# Nanobody substitutions against the helicase Q9FT69

A leucine set between a glutamine and an aspartate stands out in an otherwise polar loop of the target, a segment of the RecQ-like helicase with UniProt accession Q9FT69. All structures and binding effects described here came from computer modelling, and none was measured.

Target sequence: LSTWVAHKDCLVLAATGSGKSLCFQIPALLTGKVVVVISPLISLMHDQCLKLSRHKVSACFLGSGQLDNCIEEKAMQGMYQIIYVCPETVVRLIKPLQKLAKTHGIALFAIDEAHCVSKWGHDFRPHYRKLSVLRENFCASNLEFLEYDVPIMALTATATVNVQEDILESLHLSKET

Starting nanobody: QLQLVETGGGLVKPGGSLRLSCVVSGFTFSHYAMAWVRQAPGKELEWVSGISPSGGRIYYKDSVKGRFTISTDNAKNTLYLQMSSLKPEDTAVYYCARYSRDYSYTMFDYWGQGTQVTVSS

Modelled complex:
């Protein structure tokens, strides 16, 4: 397991069911800032939001599986503390998310199932390879209101060394762009 | 007196088919998105499928896509789930649920009592 805790990018390696979602949920609760979670499946986003609503945590998901047209607008106005979003949707929402970061703050971006970025993995998803735009668009050098780059937390249950290296390189977590 | 009543569950062999129905009363059915959510014994609730009020947007959990079909009949205020190519892992209690128009505290604001689906050889 590798855990990066210094308010910088990190890769979390934790078994399924071990509570790895708490790694991004707790920062939202402690800081009062928004956490944006990238997830690969509509069903996973539904299940997470359903679970959080039972614990009275304000959360939503955005993307093709969203049936209520008003949720995206409400989310960009800061109504939800945790926003789940599919990879292709977060790329479309870069500009609104920059505004949200200015008005309410974004504590981190969590990339769940980060092994999906790797062609060496069992569950490759091409849209995950575009997520390097998060580093490029939420760094302090590009957004004057930021004092620090918004941290990126990559999470996966299983990853070989090759997959871990592909995650870090593909998401630009180990170097500046 | 808002009610959602599921029917159509039962025991079926792998590869078989069932059609679930959810008859709705107490609200304007055509104004709300609806979903099927299931729960296997001892497991968490699991979203299966959702359909927009107009029926124009339909989404499925990947593991059921191609095997299940969600639909509505607004004249009968009924939500359907046609299940085919059933597998043992589809065994669960199936609930119909209404999406809340306010996600602040709950995604689904009303639930049916559930109908049992058992897939076993």
């Amino acid at each position: 397991l590798s855990t990066w805790v210094a308010h910088k990018d990190c890769l979390v390696l934790a078994a399924t069911g071990s509570g790895k979602s708490l790694c991004f949920q707790i920062p939202a609760l402690l800081t009062g800032k928004v956490v944006v979670v990238i997830s690969p499946l509509i069903s996973l986003m539904h299940d997470q939001c359903l679970k959080l609503s039972r614990h009275k945590v304000s959360a939503c998901f955005l993307g093709s599986g969203q049936l209520d047209n008003c949720i995206e607008e409400k989310a960009m106005q800061g109504m939800y503390q945790i926003i789940y979003v599919c990879p292709e949707t977060v790329v479309r929402l870069i500009k609104p998310l920059q505004k949200l970061a200015k008005t309410h703050g974004i504590a981190l971006f969590a990339i769940d199932e980060a092994h999906c970025v790797s062609k060496w993995g069992h569950d490759f998803r091409p849209h995950y390879r575009k997520l390097s735009v998060l580093r490029e668009n939420f760094c302090a050098s590009n957004l004057e209101f930021l004092e620090y780059d918004v941290p990126i937390m990559a999470l996966t249950a299983t990853a070989t060394v090759n997959v871990q290296e592909d995650i870090l390189e593909s998401l630009h977590l180990s170097k500046e762009t | 007196q808002l009610q959602l009543v599921e029917t159509g569950g039962g025991l079926v062999k792998p590869g078989g088919s069932l059609r679930l129905s959810c008859v709705v009363s107490g609200f304007t059915f055509s104004h709300y998105a609806m979903a099927w959510v299931r729960q296997a014994p001892g497991k968490e609730l699991e979203w299966v499928s959702g359909i927009s009020p107009s029926g124009g947007r339909i989404y499925y959990k990947d593991s059921v896509k191609g095997r299940f079909t969600i639909s509505t009949d607004n004249a009968k205020n009924t939500l359907y789930l046609q299940m085919s190519s059933l597998k043992p892992e589809d065994t669960a209690v199936y609930y119909c649920a209404r999406y809340s128009r306010d996600y602040s505290y709950t995604m689904f604001d009303y639930w049916g009592q559930g109908t049992q689906v058992t897939v076993s050889s």

Each variant was made from the baseline, meaning the best design up to that point, and compared with it.

## R57I

R57I left predicted binding as poor as before. The substitution exchanged a long, positively charged CDR2 side chain for a branched hydrophobic one. Neither nanobody could be placed reliably on the target, so there were no contacts to interpret, and the starting design remained the baseline.

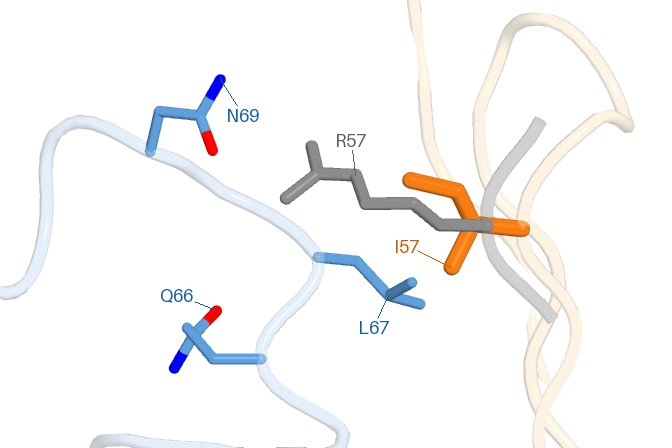
R57I near target Gln66, Leu67 and Asn69, with the old side chain gray, the new one orange and the target residues blue. Here and below, any dashes link polar atoms that lie close in one sampled model; some don't hold up in repeat predictions, and the text doesn't count them.

## Y103W and S104T

With Y103W and S104T in CDR3, predicted affinity increased greatly. The nanobody now had a credible binding orientation, in which Trp103 lay against target Cys60, Phe61, Gln66, Ile71 and Tyr80, while Thr104 grazed Ser58, Met79 and Tyr80.

An indole offers more nonpolar surface than a tyrosine ring, which plausibly suited this largely hydrophobic patch. Threonine added a methyl group and may also have restricted the loop. Neither substitution was tested alone, so they shared the credit, and both entered the baseline.

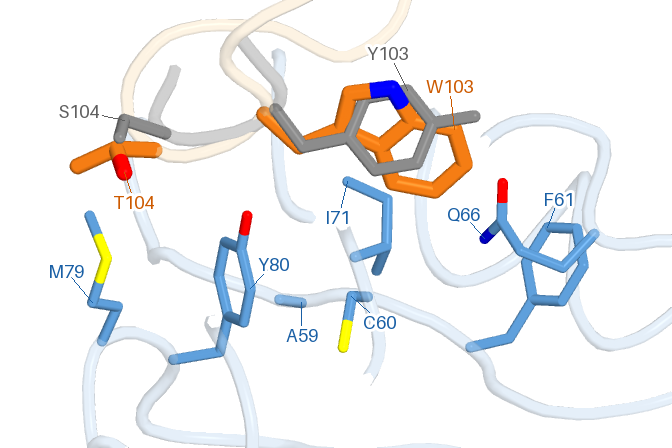
Y103W and S104T with target Ala59, Cys60, Phe61, Gln66, Ile71, Met79 and Tyr80.

## R101K, Y105R and T106S

The CDR3 combination R101K, Y105R and T106S left predicted affinity essentially unchanged. Lys101 preserved a backbone hydrogen bond with target Lys74, and Arg105, like the tyrosine, only brushed Ser53. Ser106 lost the hydrogen bond that threonine had made to Ser53.

Elsewhere, binder Thr104 settled against Met79 and Tyr80, while binder Arg57 lost its hydrogen bond to Asn69 and Tyr59 its packing on Ser64. Gains and losses may have cancelled, and the baseline stood.

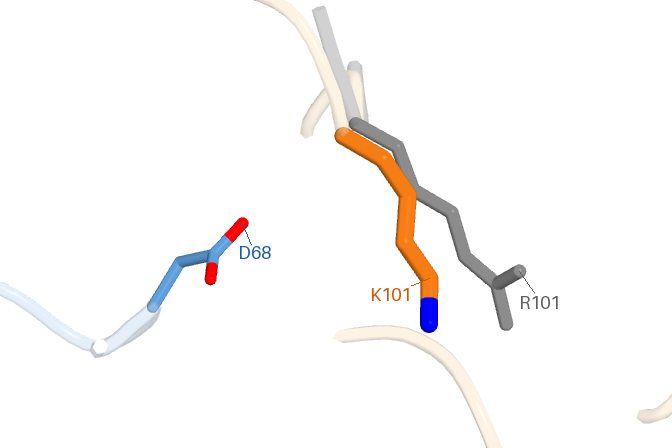
R101K beside target Asp68.

## A33P and Y105K

Together, A33P and Y105K were predicted to strengthen binding. In CDR1, Pro33 rested on target Leu67, the loop leucine, as alanine had, and Lys105 remained at the fringe of target Ser53. The contact changes lay elsewhere: binder Thr104 gained packing against Met79 and Tyr80, and binder Tyr59 lost it against Ser64. A small adjustment of the loops could account for this, though it could not be assigned to either substitution. Both were carried forward.

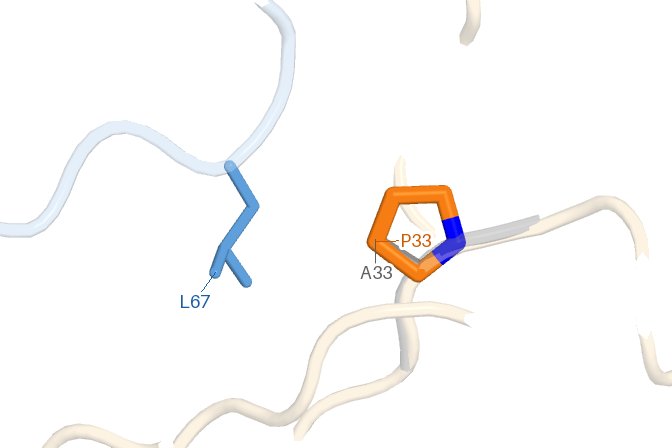
A33P beside target Leu67.

## S52I, R57E and Y59Q

Predicted affinity decreased sharply with S52I, R57E and Y59Q in CDR2. In the baseline, Arg57 had hydrogen-bonded to the backbone of target Gln66 and Leu67 and leaned on that leucine. Tyr59 had covered target Ile42, Gly65 and Leu67, while Ser52 only skimmed Leu67.

The variant had no reliable placement and was dropped. Glutamate cannot replace arginine as a donor to backbone carbonyls, and glutamine lacks tyrosine's flat ring, so either could have contributed, as could crowding by isoleucine.

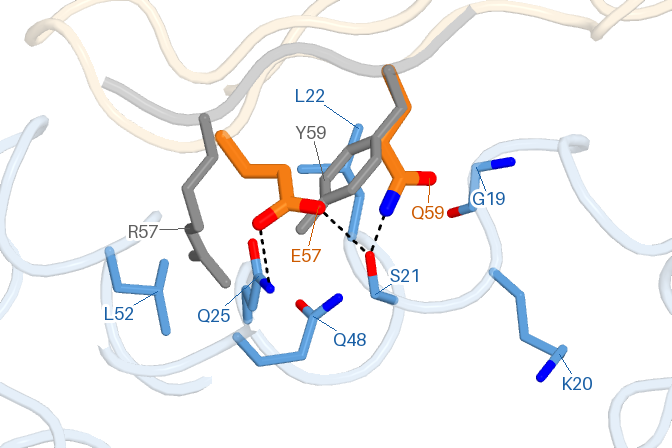
R57E and Y59Q, with the old binder laid onto the new pose, near target Gly19, Lys20, Ser21, Leu22, Gln25, Gln48 and Leu52.

## P33A and F108M

P33A with F108M made no appreciable difference to predicted binding. Ala33 still met target Leu67, and Met108 in CDR3 took over the phenylalanine's contact with Leu50, consistent with one hydrophobic side chain standing in for another. Hydrogen bonds from binder Trp47 to His46 and Arg101 to Lys74 disappeared, along with Tyr59 packing on Ile42. The contacts did not explain why these losses cost so little. The baseline was retained.

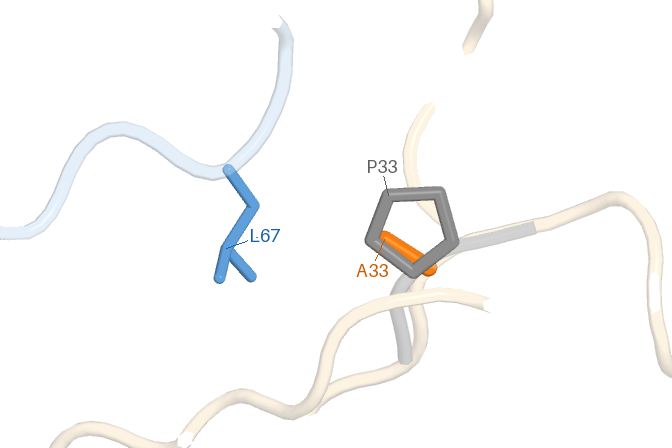
P33A next to target Leu67.

## P33H, R101K and K105R

The variant carrying P33H, R101K and K105R was predicted to bind more weakly. His33 reached target Asp68 as well as Leu67, positions 101 and 105 kept their contacts, and binder Tyr59 came away from Ile42. The bulkier ring at position 33 may have nudged the target loop out of its best fit, despite touching more of it. These substitutions were set aside.

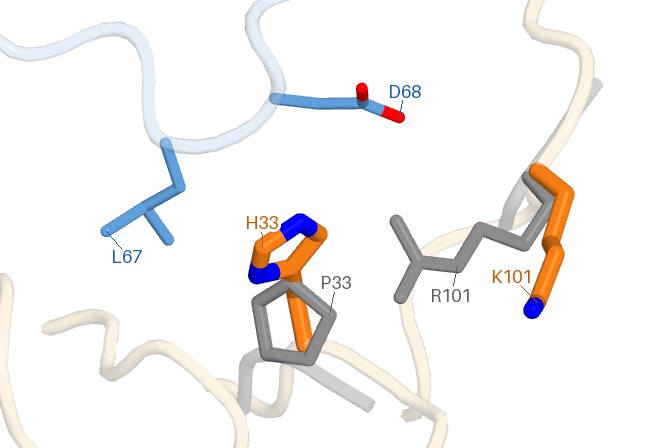
P33H and R101K with target Leu67 and Asp68.

## H31W, P33A and R101K

Predicted affinity held roughly level after H31W, P33A and R101K. Neither histidine nor tryptophan at CDR1 position 31 touched the target consistently, so the larger ring apparently had nothing to cover. Ala33 stayed on Leu67, while Lys101 traded the backbone hydrogen bond to Lys74 for glancing contact with Asp68 and Lys74. The baseline did not change.

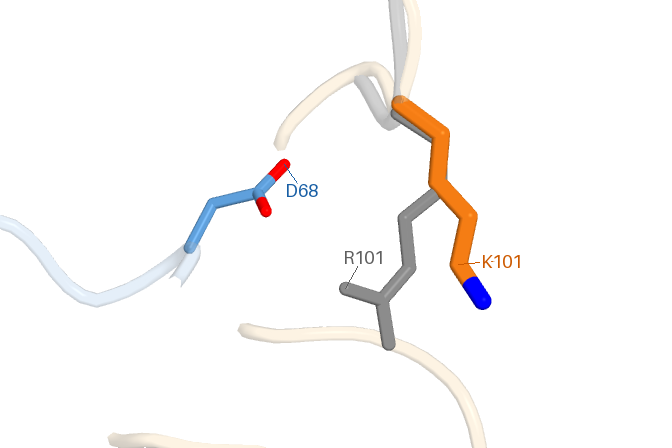
R101K near target Asp68.

## P33A, R101K and K105R

Combining P33A, R101K and K105R had a neutral effect on predicted binding, and the variant was not adopted. Ala33 packed on Leu67, Lys101 only grazed Asp68 and Lys74, and Arg105 stayed marginal at Ser53. Binder framework residue Glu44 gained contact with target Lys51.

This variant differed from the P33H variant only at position 33, which pointed to histidine as the liability in that earlier combination.

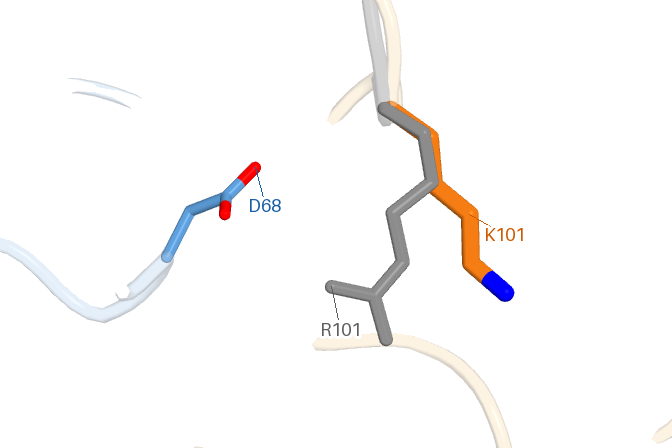
R101K shown with target Asp68.

## P33A, K61P, R101K and K105R

A slight increase in predicted affinity followed P33A, K61P, R101K and K105R. Framework Pro61 touched target Ser43 more lightly than lysine had, Ala33 stayed on Leu67, Lys101 kept the backbone bond to Lys74, and Arg105 had no persistent partner. Binder Phe108 gained packing against His46.

Only K61P separated this variant from the previous one, so proline seemed to supply the small benefit here, perhaps by shifting how the framework sat. All four substitutions entered the baseline.

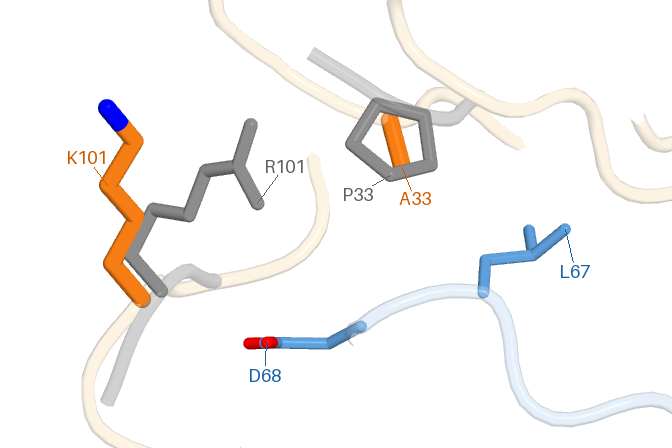
R101K and P33A with target Leu67 and Asp68.

## S52D, Y99Q, W103D and F108W

S52D, Y99Q, W103D and F108W were predicted to weaken binding severely. In the baseline's CDR3, Tyr99 had hydrogen-bonded to target His46 and packed against it and Leu67. Trp103 had covered the patch around Phe61, and Phe108 had lain on His46 and Leu50. Ser52 had made only light contact with Leu67.

No dependable complex remained, and the variant was discarded. Putting a charged aspartate at a hydrophobic patch was a likely cost, but the four effects could not be separated.

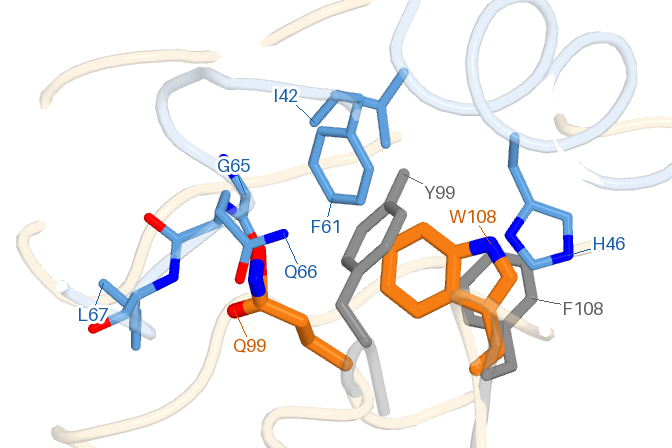
Y99Q and F108W, with the old binder laid onto the new pose, near target Ile42, His46, Phe61, Gly65, Gln66 and Leu67.

## A33N, P61K and T106V

Little changed in predicted affinity with A33N, P61K and T106V. Asn33 maintained contact with Leu67, and Lys61 restored packing on Ser43. Valine has threonine's shape without its hydroxyl, so the hydrogen bond to target Ser53 vanished, and binder Phe108 also left His46. As with T106S, that bond seemed dispensable, although the accompanying substitutions could have masked a cost. The baseline stayed in place.

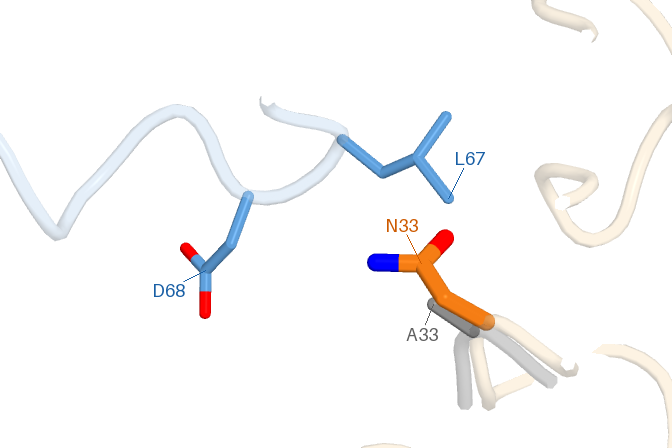
A33N beside target Leu67 and Asp68.

## G50Y, Y59Q and M107Y

A large decrease in predicted affinity came with G50Y, Y59Q and M107Y. Met107 in CDR3 had fitted against His46, Cys49 and Leu50 on a target helix, with a backbone hydrogen bond to Ser53. In CDR2, Gly50 had just reached Leu67, and Tyr59 had packed on Ile42, Gly65 and Leu67.

The variant could not be positioned with confidence and was not kept. Rigid rings may have overfilled the spaces occupied by glycine and flexible methionine. Y59Q had now appeared in two large losses, though never alone.

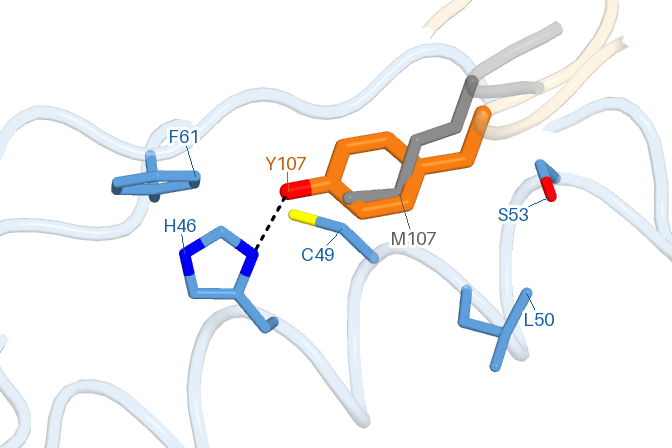
M107Y with target His46, Cys49, Leu50, Ser53 and Phe61.

## H31S, A33N, G50S and P61K

Predicted affinity increased with H31S, A33N, G50S and P61K, and this variant became the baseline. Ser31 had no stable contact, Asn33 lay on Leu67, Ser50 lightly touched His46 as well as Leu67, and Lys61 skimmed Ser43. Binder Glu44 gained packing on Lys51, while Trp47 lost its hydrogen bond to His46 and Tyr99 its packing on Leu67.

These contacts offered no clear explanation. Since A33N and P61K had been neutral alongside T106V, the benefit may have involved the new serines or the retention of Thr106.

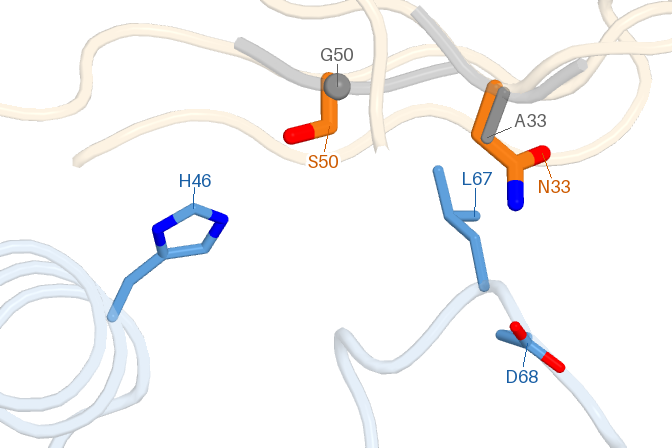
A33N and G50S with target His46, Leu67 and Asp68.

## S50T

On its own, S50T was predicted to weaken binding slightly. Threonine packed more fully on target Leu67 but no longer brushed His46. Binder Arg57 lost its hydrogen bond to the Leu67 backbone, and Glu44 lost contact with Lys51. The extra methyl group may have gained local contact by displacing its neighbours, and Ser50 was kept.

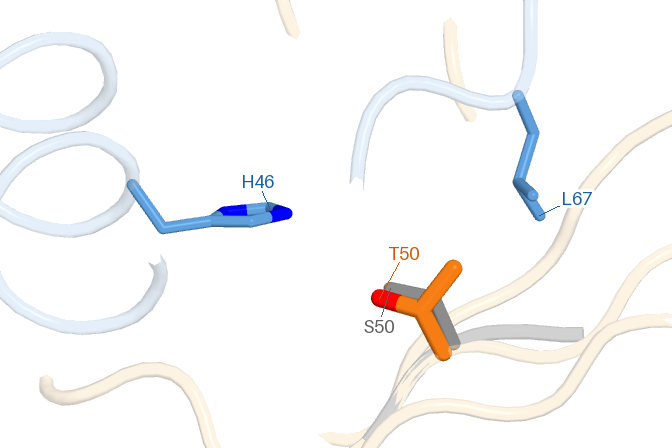
S50T with target His46 and Leu67.

## N33Q

Lengthening the side chain with N33Q decreased predicted affinity. Gln33 kept the packing on target Leu67, added a hydrogen bond to its backbone and reached Asp68. Binder Lys61 gained packing on Ser43, but Phe108 lost it on His46. Taken with the histidine result, this suggested a size limit at position 33 that alanine, proline and asparagine all met. Asn33 stayed.

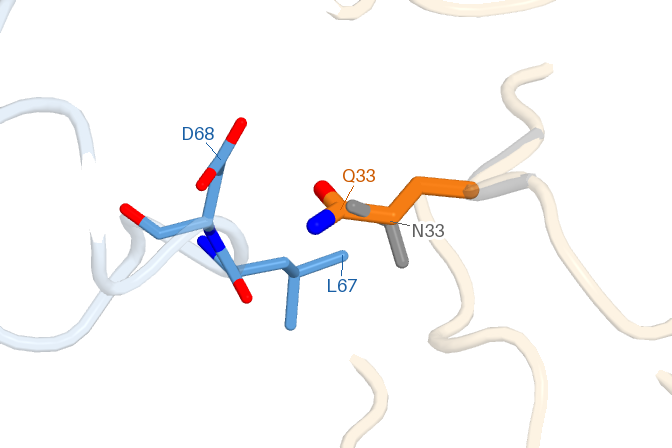
N33Q with target Leu67 and Asp68.

## K101R and R105K

Swapping the basic residues through K101R and R105K lowered predicted affinity slightly. Arg101 only grazed target Asp68 and Lys74, losing the backbone hydrogen bond, and position 105 still lacked a steady partner. The lost bond may have mattered, but both lysine and arginine had formed it in earlier variants, so it did not establish a general preference. The swap was not adopted.

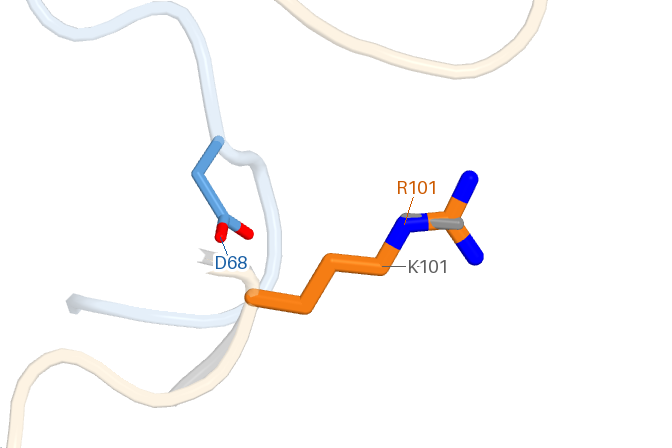
K101R beside target Asp68.

## The resulting design and what the target wants

The best design overall came from the H31S, A33N, G50S and P61K variant. Relative to the start, it carried H31S, A33N, G50S, R101K, Y103W, S104T and Y105R. Its predicted binding was far stronger, although confidence in the modelled interface was only moderate.

Final nanobody: QLQLVETGGGLVKPGGSLRLSCVVSGFTFSSYNMAWVRQAPGKELEWVSSISPSGGRIYYKDSVKGRFTISTDNAKNTLYLQMSSLKPEDTAVYYCARYSKDWTRTMFDYWGQGTQVTVSS

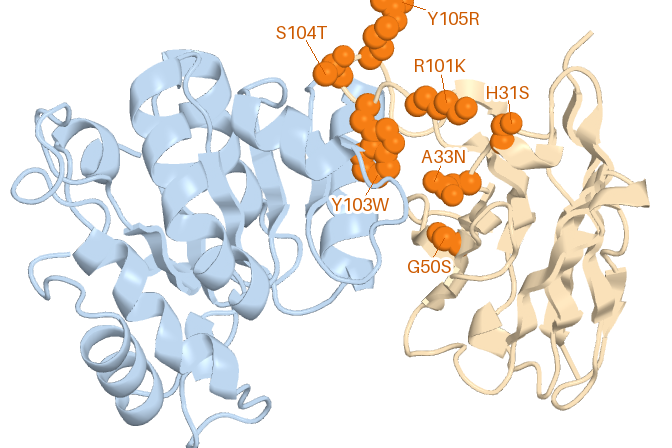
The whole final complex, with the target pale blue, the binder pale orange and side chains that differ from the start as orange spheres.

The predictions favored hydrophobic CDR3 side chains on two target surfaces. Binder Trp103 and Thr104 covered Cys60, Phe61, Ile71, Met79 and Tyr80. Binder Tyr99, Met107 and Phe108 met the helix bearing His46 and Leu50, supported by framework Leu45, Trp47 and Trp111. Methionine also appeared acceptable at position 108.

Around target Leu67, they favored a compact residue at binder position 33, serine over threonine at 50, the hydrogen-bond donor Arg57 and the aromatic Tyr59. Positions 31 and 105 made little direct contact, and 101 accepted either lysine or arginine.

The predictions argued against histidine or glutamine at 33, even though both touched more of the target. The largest predicted losses came from combinations that replaced interface aromatics with polar residues while adding charge or bulk nearby.